# Mutating a minibinder against a pentapeptide repeat protein

The surface this binder covers lies near the N-terminus of a pentapeptide repeat protein from Pseudonocardiaceae, where loops and short strands mix hydrophobic and charged side chains. The binder, 73 residues long, meets it mainly with its third strand and second helix.

Target sequence: MRSVDLSGTKFSPLEFSDVRFEDVELSNAPWHGVRARRTEIVRSRTVGFRLSLASANDVHVDGCRLDYASIHVESVKGAPVFHSCTFREATISGGLSNVVFSDCSLDGVEFEATKAAGCDLTTSRIAGARGLLGPRGARIAAEQAASAAIIIATEAGLRVRAPHLFPRIAIVPTRESE

Starting binder: MRRARIIFYYDPKRNSYLFEVFLPDDDDDDDPYRRYDIYVRIPAEVFEEMDPEQREALFKLGEAAADSVARRR

Structure prediction before any mutation:
């Protein structure tokens, strides 16, 4: 594939309008102070991408592997939409109000956000996310709350005992697995 | 043919450099020329401090933006 290779490129600041980046190499690129309007990043290589959004109006990130990425949202105007992305070992920080995570895997992500009114997590996997107490006001489904309950309780300072999967009753001379 | 035009130039009003990308004529359109404001912009002081490798990266970014126009259909 002869995709444009922007890996490791540094830009601060940068402004886009009406650009669709498709199948672009963005791995480990630190882009700060980004102001984007009507912009798409689609099926691009984004492992370790470091993106700081100063503003985002009609911005979509679709089908991207954002593992190990750092995404910081600074803007109070406009919010990005992430669709079908993965965020293993990524950090998502800043203000997440109205940010949408649609059909994403947030397993292994760390949220470092404090406000998330209007943020939508309802169609994404959040069971392995950290920092879920940070995005205050984010919307999740009841099933998601159940699946993330142990992580949330632990972060709130509760010590959660591992459930015993079977009783330790030795009625016959057999060894318990550990 | 629907090749995008790419212009890289200095904008004194914003004290910045930009790639501006727009579509020429549409074969099916009574309007022989359409302009789309597709751009990538960077402040002039930032561009002027770039070394040659960083400037090459910037022009690759402009190329990626132009490719997005060619793939829109």
């Amino acid at each position: 594939m002869r995709s444009v290779d922007l890996s490791g490129t540094k830009f601060s600041p940068l402004e886009f309008s009406d650009v669709r980046f498709e199948d672009v190499e963005l791995s480990n690129a630190p882009w700060h102070g980004v102001r984007a309007r009507r912009t798409e990043i689609v099926r691009s290589r984004t492992v370790g991408f470091r993106l700081s959004l100063a503003s985002a109006n009609d911005v979509h990130v679709d089908g991207c592997r954002l593992d190990y990425a750092s995404i910081h949202v600074e803007s109070v105007k406009g919010a990005p939409v992430f669709h079908s992305c993965t965020f293993r070992e990524a950090t998502i920080s800043g203000g997440l109000s109205n940010v949408v995570f649609s059909d994403c895997s947030l397993d292994g992500v760390e949220f470092e956000a404090t406000k998330a009114a209007g943020c939508d997590l309802t169609t994404s996997r959040i069971a392995g996310a950290r920092g879920l107490l940070g995005p205050r006001g984010a919307r999740i489904a009841a099933e998601q709350a159940a699946s993330a309950a142990i992580i949330i309780a632990t972060e709130a300072g509760l010590r959660v005992r591992a459930p015993h999967l079977f009783p330790r009753i030795a009625i016959v001379p057999t060894r318990e697995s550990e | 043919m629907r090749r995008a035009r790419i212009i890289f130039y200095y904008d004194p009003k914003r004290n910045s450099y930009l790639f501006e990308v727009f579509l020429p004529d549409d074969d099916d359109d009574d309007d022989p020329y359409r302009r789309y404001d597709i751009y990538v912009r960077i402040p002039a002081e930032v561009f002027e401090e770039m070394d040659p490798e960083q400037r090459e990266a910037l022009f690759k970014l402009g190329e990626a933006a132009a490719d997005s126009v060619a793939r829109r259909r």

All structures and binding outcomes here come from computer prediction, not from measurement. Each trial mutates the binder and is compared with the parent sequence, the best design up to that point.

## Trial 1: M50L, L58D, E63Y

What happens with M50L in a loop and L58D and E63Y in the second helix? The variant is predicted to bind more weakly. In the parent sequence, Met50 and Leu58 rest against target Phe11, and Glu63 against target Val4. The variant has no reliable placement, so its contacts are unknown, but a charged aspartate beside an aromatic ring is a plausible liability.

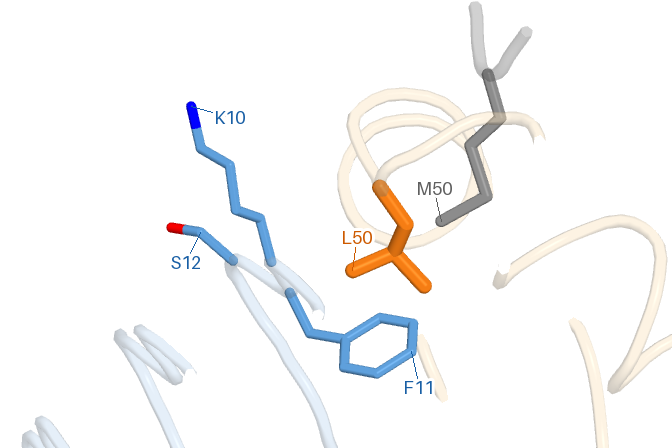
M50L is overlaid on the parent's pose near target Lys10, Phe11 and Ser12, with the old side chain gray, the new one orange and target residues blue. Dashes in these pictures mark polar contacts in a single prediction; the text goes by what most predictions agree on, which may be fewer bonds.

## Trial 2: K60I, A65W

How does the second helix take K60I and A65W? Computed binding goes down, and no dependable pose emerges. The binder's Lys60 only grazes target Val4, Asp5 and Leu6, while Ala65 sits against target Val19. Tryptophan may need more room than that spot offers.

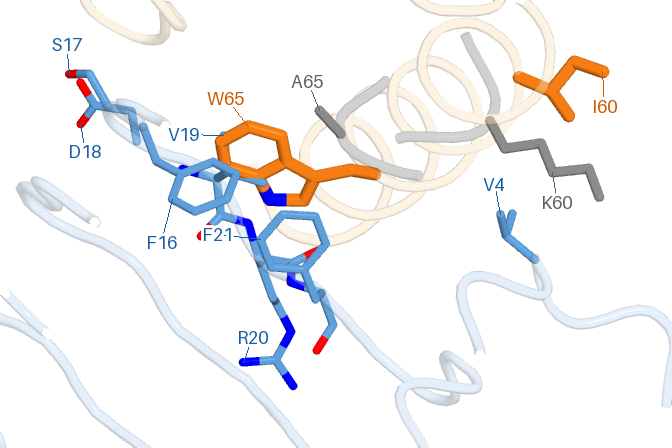
A65W and K60I are overlaid on the parent's pose near target Val4 and Phe16 through Phe21.

## Trial 3: R14N, A64P, R71A

What do R14N, A64P and R71A do together? They come out behind in the prediction, with an uncertain pose. They remove the binder's Arg14, which forms a salt bridge with target Glu15, and Arg71, which hydrogen-bonds to the backbone of target Glu22. Proline could also distort the helix where Ala64 meets target Val4 and Phe21.

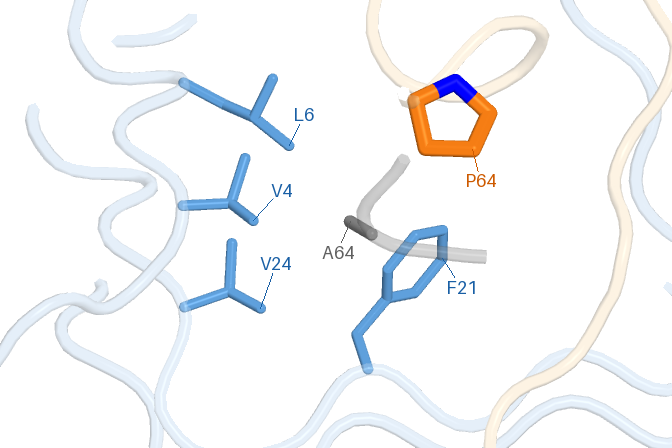
A64P is overlaid on the parent's pose beside target Val4, Leu6, Phe21 and Val24.

## Trial 4: R14T, K60Q

Where do R14T and K60Q leave the design? The pair is expected to hurt binding, and the complex cannot be modelled with confidence. Both remove a positive charge. Since the binder's Lys60 makes little contact, losing the salt bridge from Arg14 to target Glu15 is the more obvious suspect.

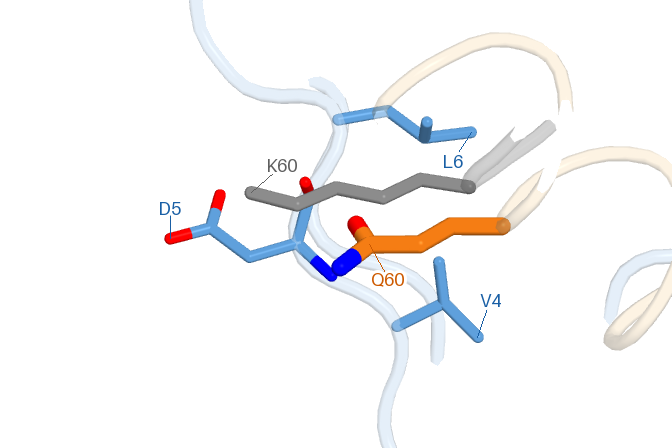
K60Q is shown with target Val4, Asp5 and Leu6.

## Trial 5: D37M, I42L, M50I

How do D37M, I42L and M50I fare? Weaker binding is predicted, without a settled pose. The binder's Asp37 hydrogen-bonds through its backbone to target Ser17, Ile42 brushes target Phe11 and Pro13, and Met50 leans on that same phenylalanine. Methionine could keep the backbone bond and the other swaps stay hydrophobic, so these contacts offer no clear explanation.

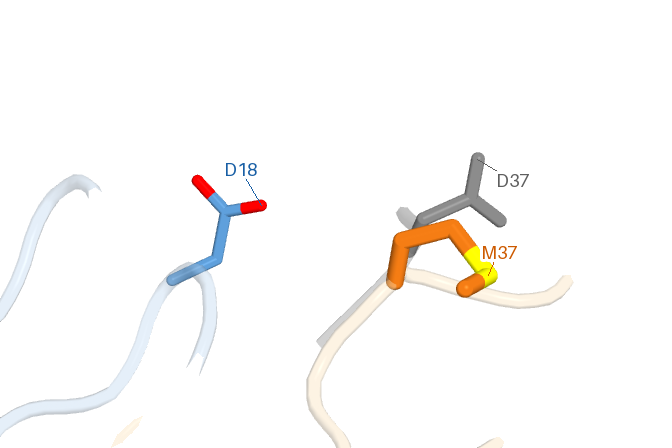
D37M is shown beside target Asp18.

## Trial 6: F47Y, M50L, A64V

What follows from F47Y, M50L and A64V? This variant is predicted to bind far more tightly and becomes the parent sequence. The binder's Leu50 packs against target Phe11 as methionine did, and Val64 keeps alanine's partners, target Val4 and Phe21. Position 47, in the first helix, has no lasting target contact before or after.

Elsewhere, the binder's Tyr39 now reaches target Phe16 and Ile42 settles against target Phe11, while contacts fade between Ile38 and target Val19, Ala57 and target Thr9, and Leu61 and target Trp31. Valine may fill its hydrophobic site better than alanine, but no mutation can be credited alone. M50L also appeared in trial 1, which shows how much the accompanying mutations can matter.

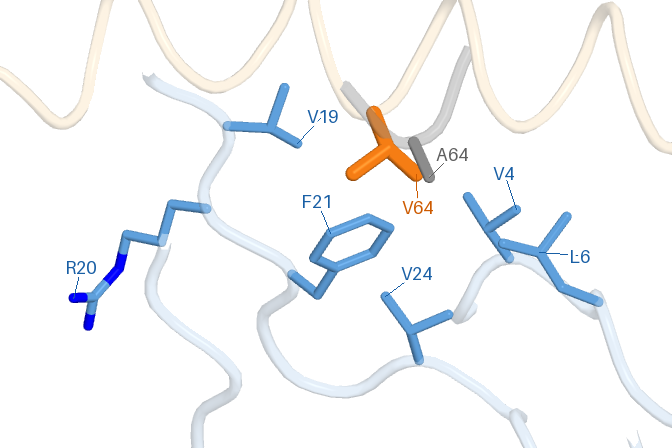
A64V is shown with target Val4, Leu6, Val19, Arg20, Phe21 and Val24.

## Trial 7: R41F, I42E, R71A

What is the effect of R41F and I42E in the third strand, plus R71A? Computed binding drops sharply, leaving no trustworthy pose. In the parent sequence, Arg41 pairs with target Glu15 through both backbone and charge, Ile42 touches target Phe11, and Arg71 forms a salt bridge with target Glu22. Removing those charge pairs and putting glutamate at a hydrophobic contact could each be costly.

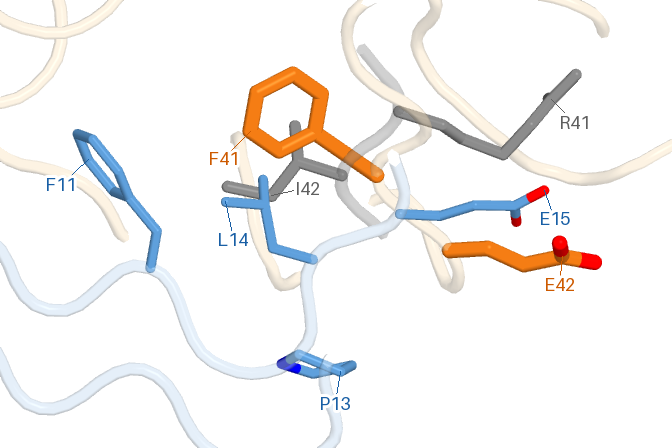
R41F and I42E are overlaid on the parent's pose near target Phe11, Pro13, Leu14 and Glu15.

## Trial 8: R14T, V40I

How does R14T combine with V40I? The variant comes out far behind in the prediction. The binder's Thr14 makes no steady contact, so arginine's salt bridge to target Glu15 is gone. Ile40 presses on target Phe16, which valine only skimmed, while Tyr39 loses its hold on that ring and Arg72 gains packing against target Asp18. The missing salt bridge, crowding by isoleucine, or both may be responsible.

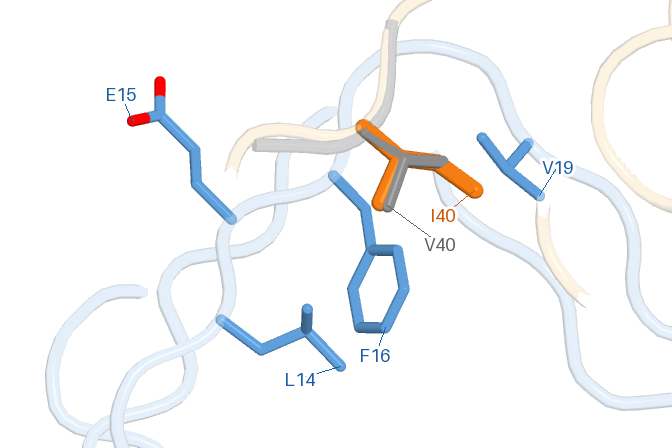
V40I is shown with target Leu14, Glu15, Phe16 and Val19.

## Trial 9: R41E, L61M

What comes of R41E and L61M? Binding is predicted to be much weaker, and the binder's placement is unclear. Glutamate at binder position 41 would face a like charge in target Glu15. The binder's Leu61 nestles among target Leu6, Phe11, Leu14 and Phe21, a cluster that flexible methionine might fit less well.

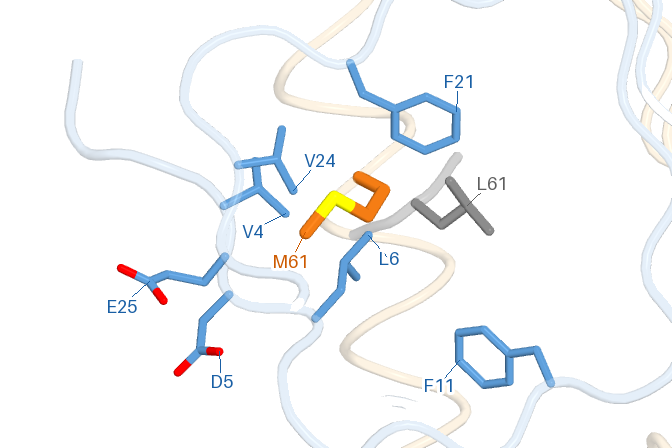
L61M is overlaid on the parent's pose among target Val4, Leu6, Phe11 and Phe21.

## Trial 10: R41Y, A65I, R72L

How does the binder respond to R41Y, A65I and R72L? They are expected to hurt binding badly, and no convincing pose is found. The parent sequence has salt bridges from Arg41 to target Glu15 and from Arg72 to target Asp18, which neither replacement can form. Isoleucine also adds bulk where Ala65 lightly touches target Val19.

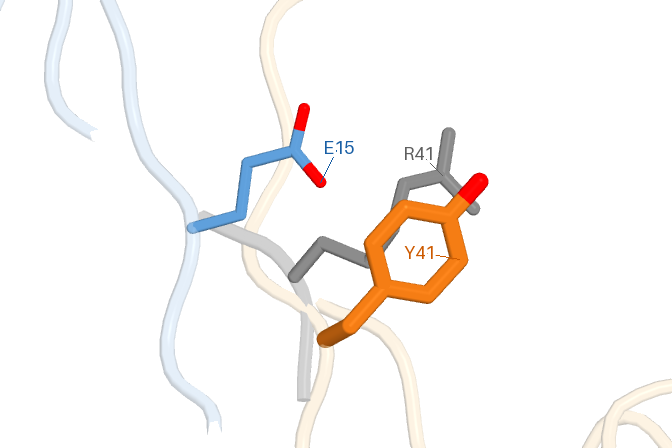
R41Y is shown beside target Glu15.

## Trial 11: P43Y, V46I, L61S

What about P43Y, V46I and L61S? Computed binding falls steeply, with the pose unresolved. The binder's Pro43 lies against target Pro13 and Val46 against target Ser12, and both grow larger. Small, polar serine would probably leave a gap in the hydrophobic cluster that the binder's Leu61 fills.

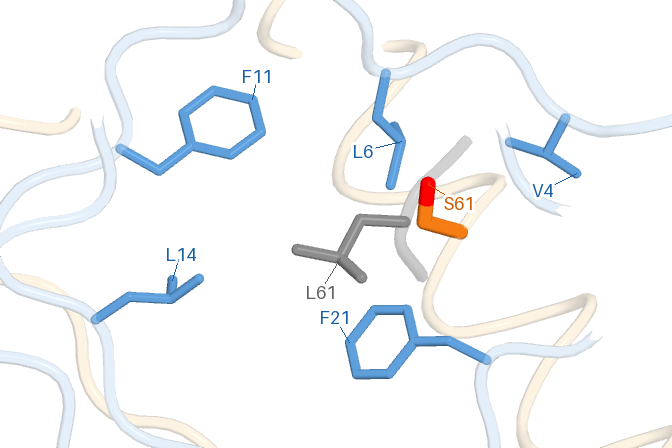
L61S is overlaid on the parent's pose among target Val4, Leu6, Phe11, Leu14 and Phe21.

## Trial 12: D37W, V40Y, K60V

Which way do D37W, V40Y and K60V move the design? It lands far behind in the prediction and lacks a reliable pose. The binder's Asp37, though close to the like charge of target Asp18, forms salt bridges with target Arg37 and Arg38 that tryptophan cannot. Tyrosine may crowd the strand near target Phe16, and valine may not reach target Val4 as the binder's Lys60 now does.

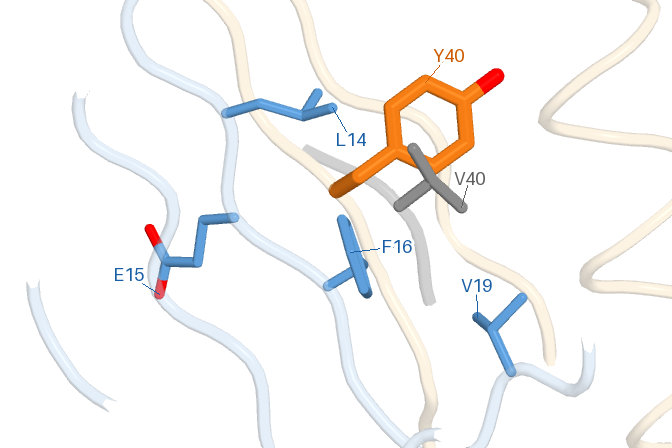
V40Y is shown with target Leu14, Glu15, Phe16 and Val19.

## Trial 13: L58V, S68I, R72Y

What happens when the second helix carries L58V, S68I and R72Y? Much weaker binding is predicted, with no clear docking position. Valine shortens the binder side chain touching target Phe11. Isoleucine lacks the hydroxyl that Ser68 offers the backbone of target Arg20, and tyrosine lacks Arg72's charge for target Asp18. Any of these could contribute.

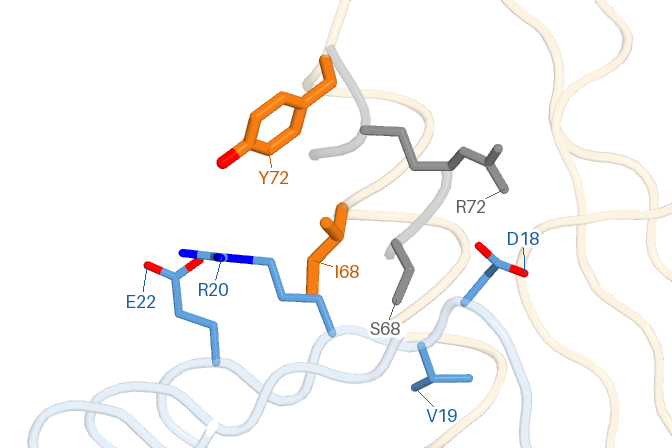
S68I and R72Y are overlaid on the parent's pose near target Asp18, Val19, Arg20 and Glu22.

## Trial 14: D37E, A57K

What do D37E and A57K bring? The variant comes out ahead in the prediction and becomes the parent sequence. Where the binder's Ala57 hardly reached the target, Lys57 lies along target Asp5, Leu6 and Thr9. It forms a salt bridge with that aspartate and hydrogen-bonds to the side chain and backbone of target Ser7. The binder's Gln54 also gains contact with target Thr9.

Glu37 keeps the binder's backbone bond to target Ser17 and avoids the like charge of target Asp18, but gives up the salt bridges to target Arg37 and Arg38. Lysine's long stem and charged tip seem well suited to the target loop, although neither mutation is tested alone.

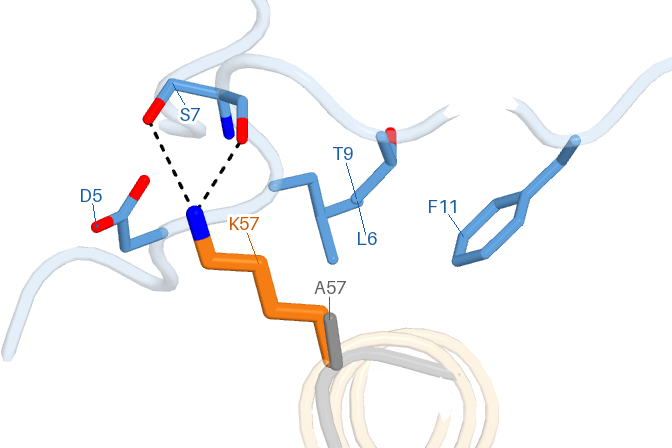
A57K is shown with target Asp5, Leu6, Ser7, Thr9 and Phe11.

## Trial 15: V40I, D67E, S68A

How do V40I, D67E and S68A compare? Computed binding goes down by a wide margin, and the pose is uncertain. The binder's Val40 already packs against target Phe16, so isoleucine may be too large, while Asp67 has no consistent partner. Alanine removes the binder's Ser68 hydroxyl, as isoleucine did earlier, suggesting that its bond to the backbone of target Arg20 matters.

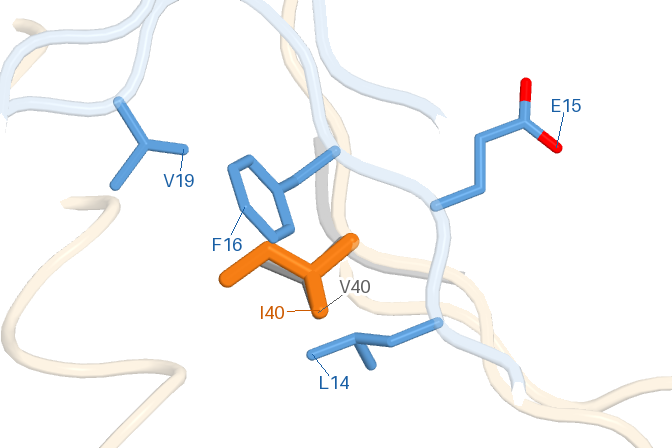
V40I is shown beside target Leu14, Glu15, Phe16 and Val19.

## The resulting design

The best design is that of trial 14, carrying D37E, F47Y, M50L, A57K and A64V. It has a confidently modelled interface and is predicted to bind far more tightly than the starting binder.

Its sequence: MRRARIIFYYDPKRNSYLFEVFLPDDDDDDDPYRRYEIYVRIPAEVYEELDPEQREKLFKLGEVAADSVARRR

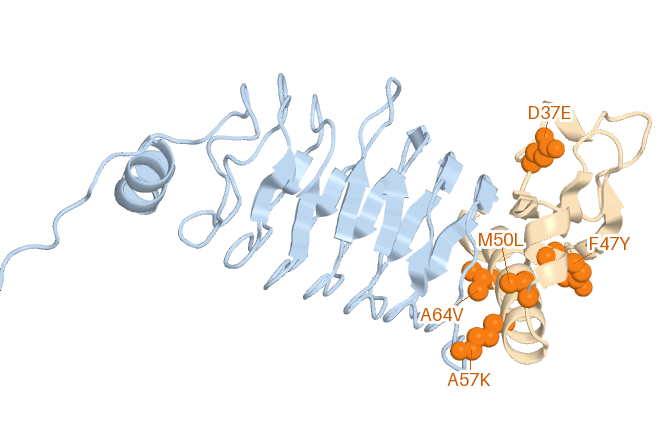
The whole complex is shown with the target pale blue, the binder pale orange and side chains that differ from the start as orange spheres.

## What this target wants

The predictions favor a binder strand paired with the target's, with backbone bonds from Tyr39 to target Ser17 and from Arg41 to target Glu15. They also favor medium-sized hydrophobic side chains: the binder's Ile42, Leu50 and Leu58 around target Phe11, Leu61 in the central cluster, Val64 against target Val4 and Phe21, and Val40 against target Phe16.

Around this core, they favor positive binder residues near the target's acids: Arg14 and Arg41 by Glu15, Lys57 by Asp5, Arg71 by Glu22 and Arg72 by Asp18. The binder's Ser68 supplies a small hydrogen-bond donor for the backbone of target Arg20.

Because every trial combines mutations, the cautions are inferences. The predictions argue against removing those arginines or the Ser68 hydroxyl, placing polar or acidic side chains at binder positions 42, 58 or 61, enlarging positions 40 or 65, and putting proline at 64.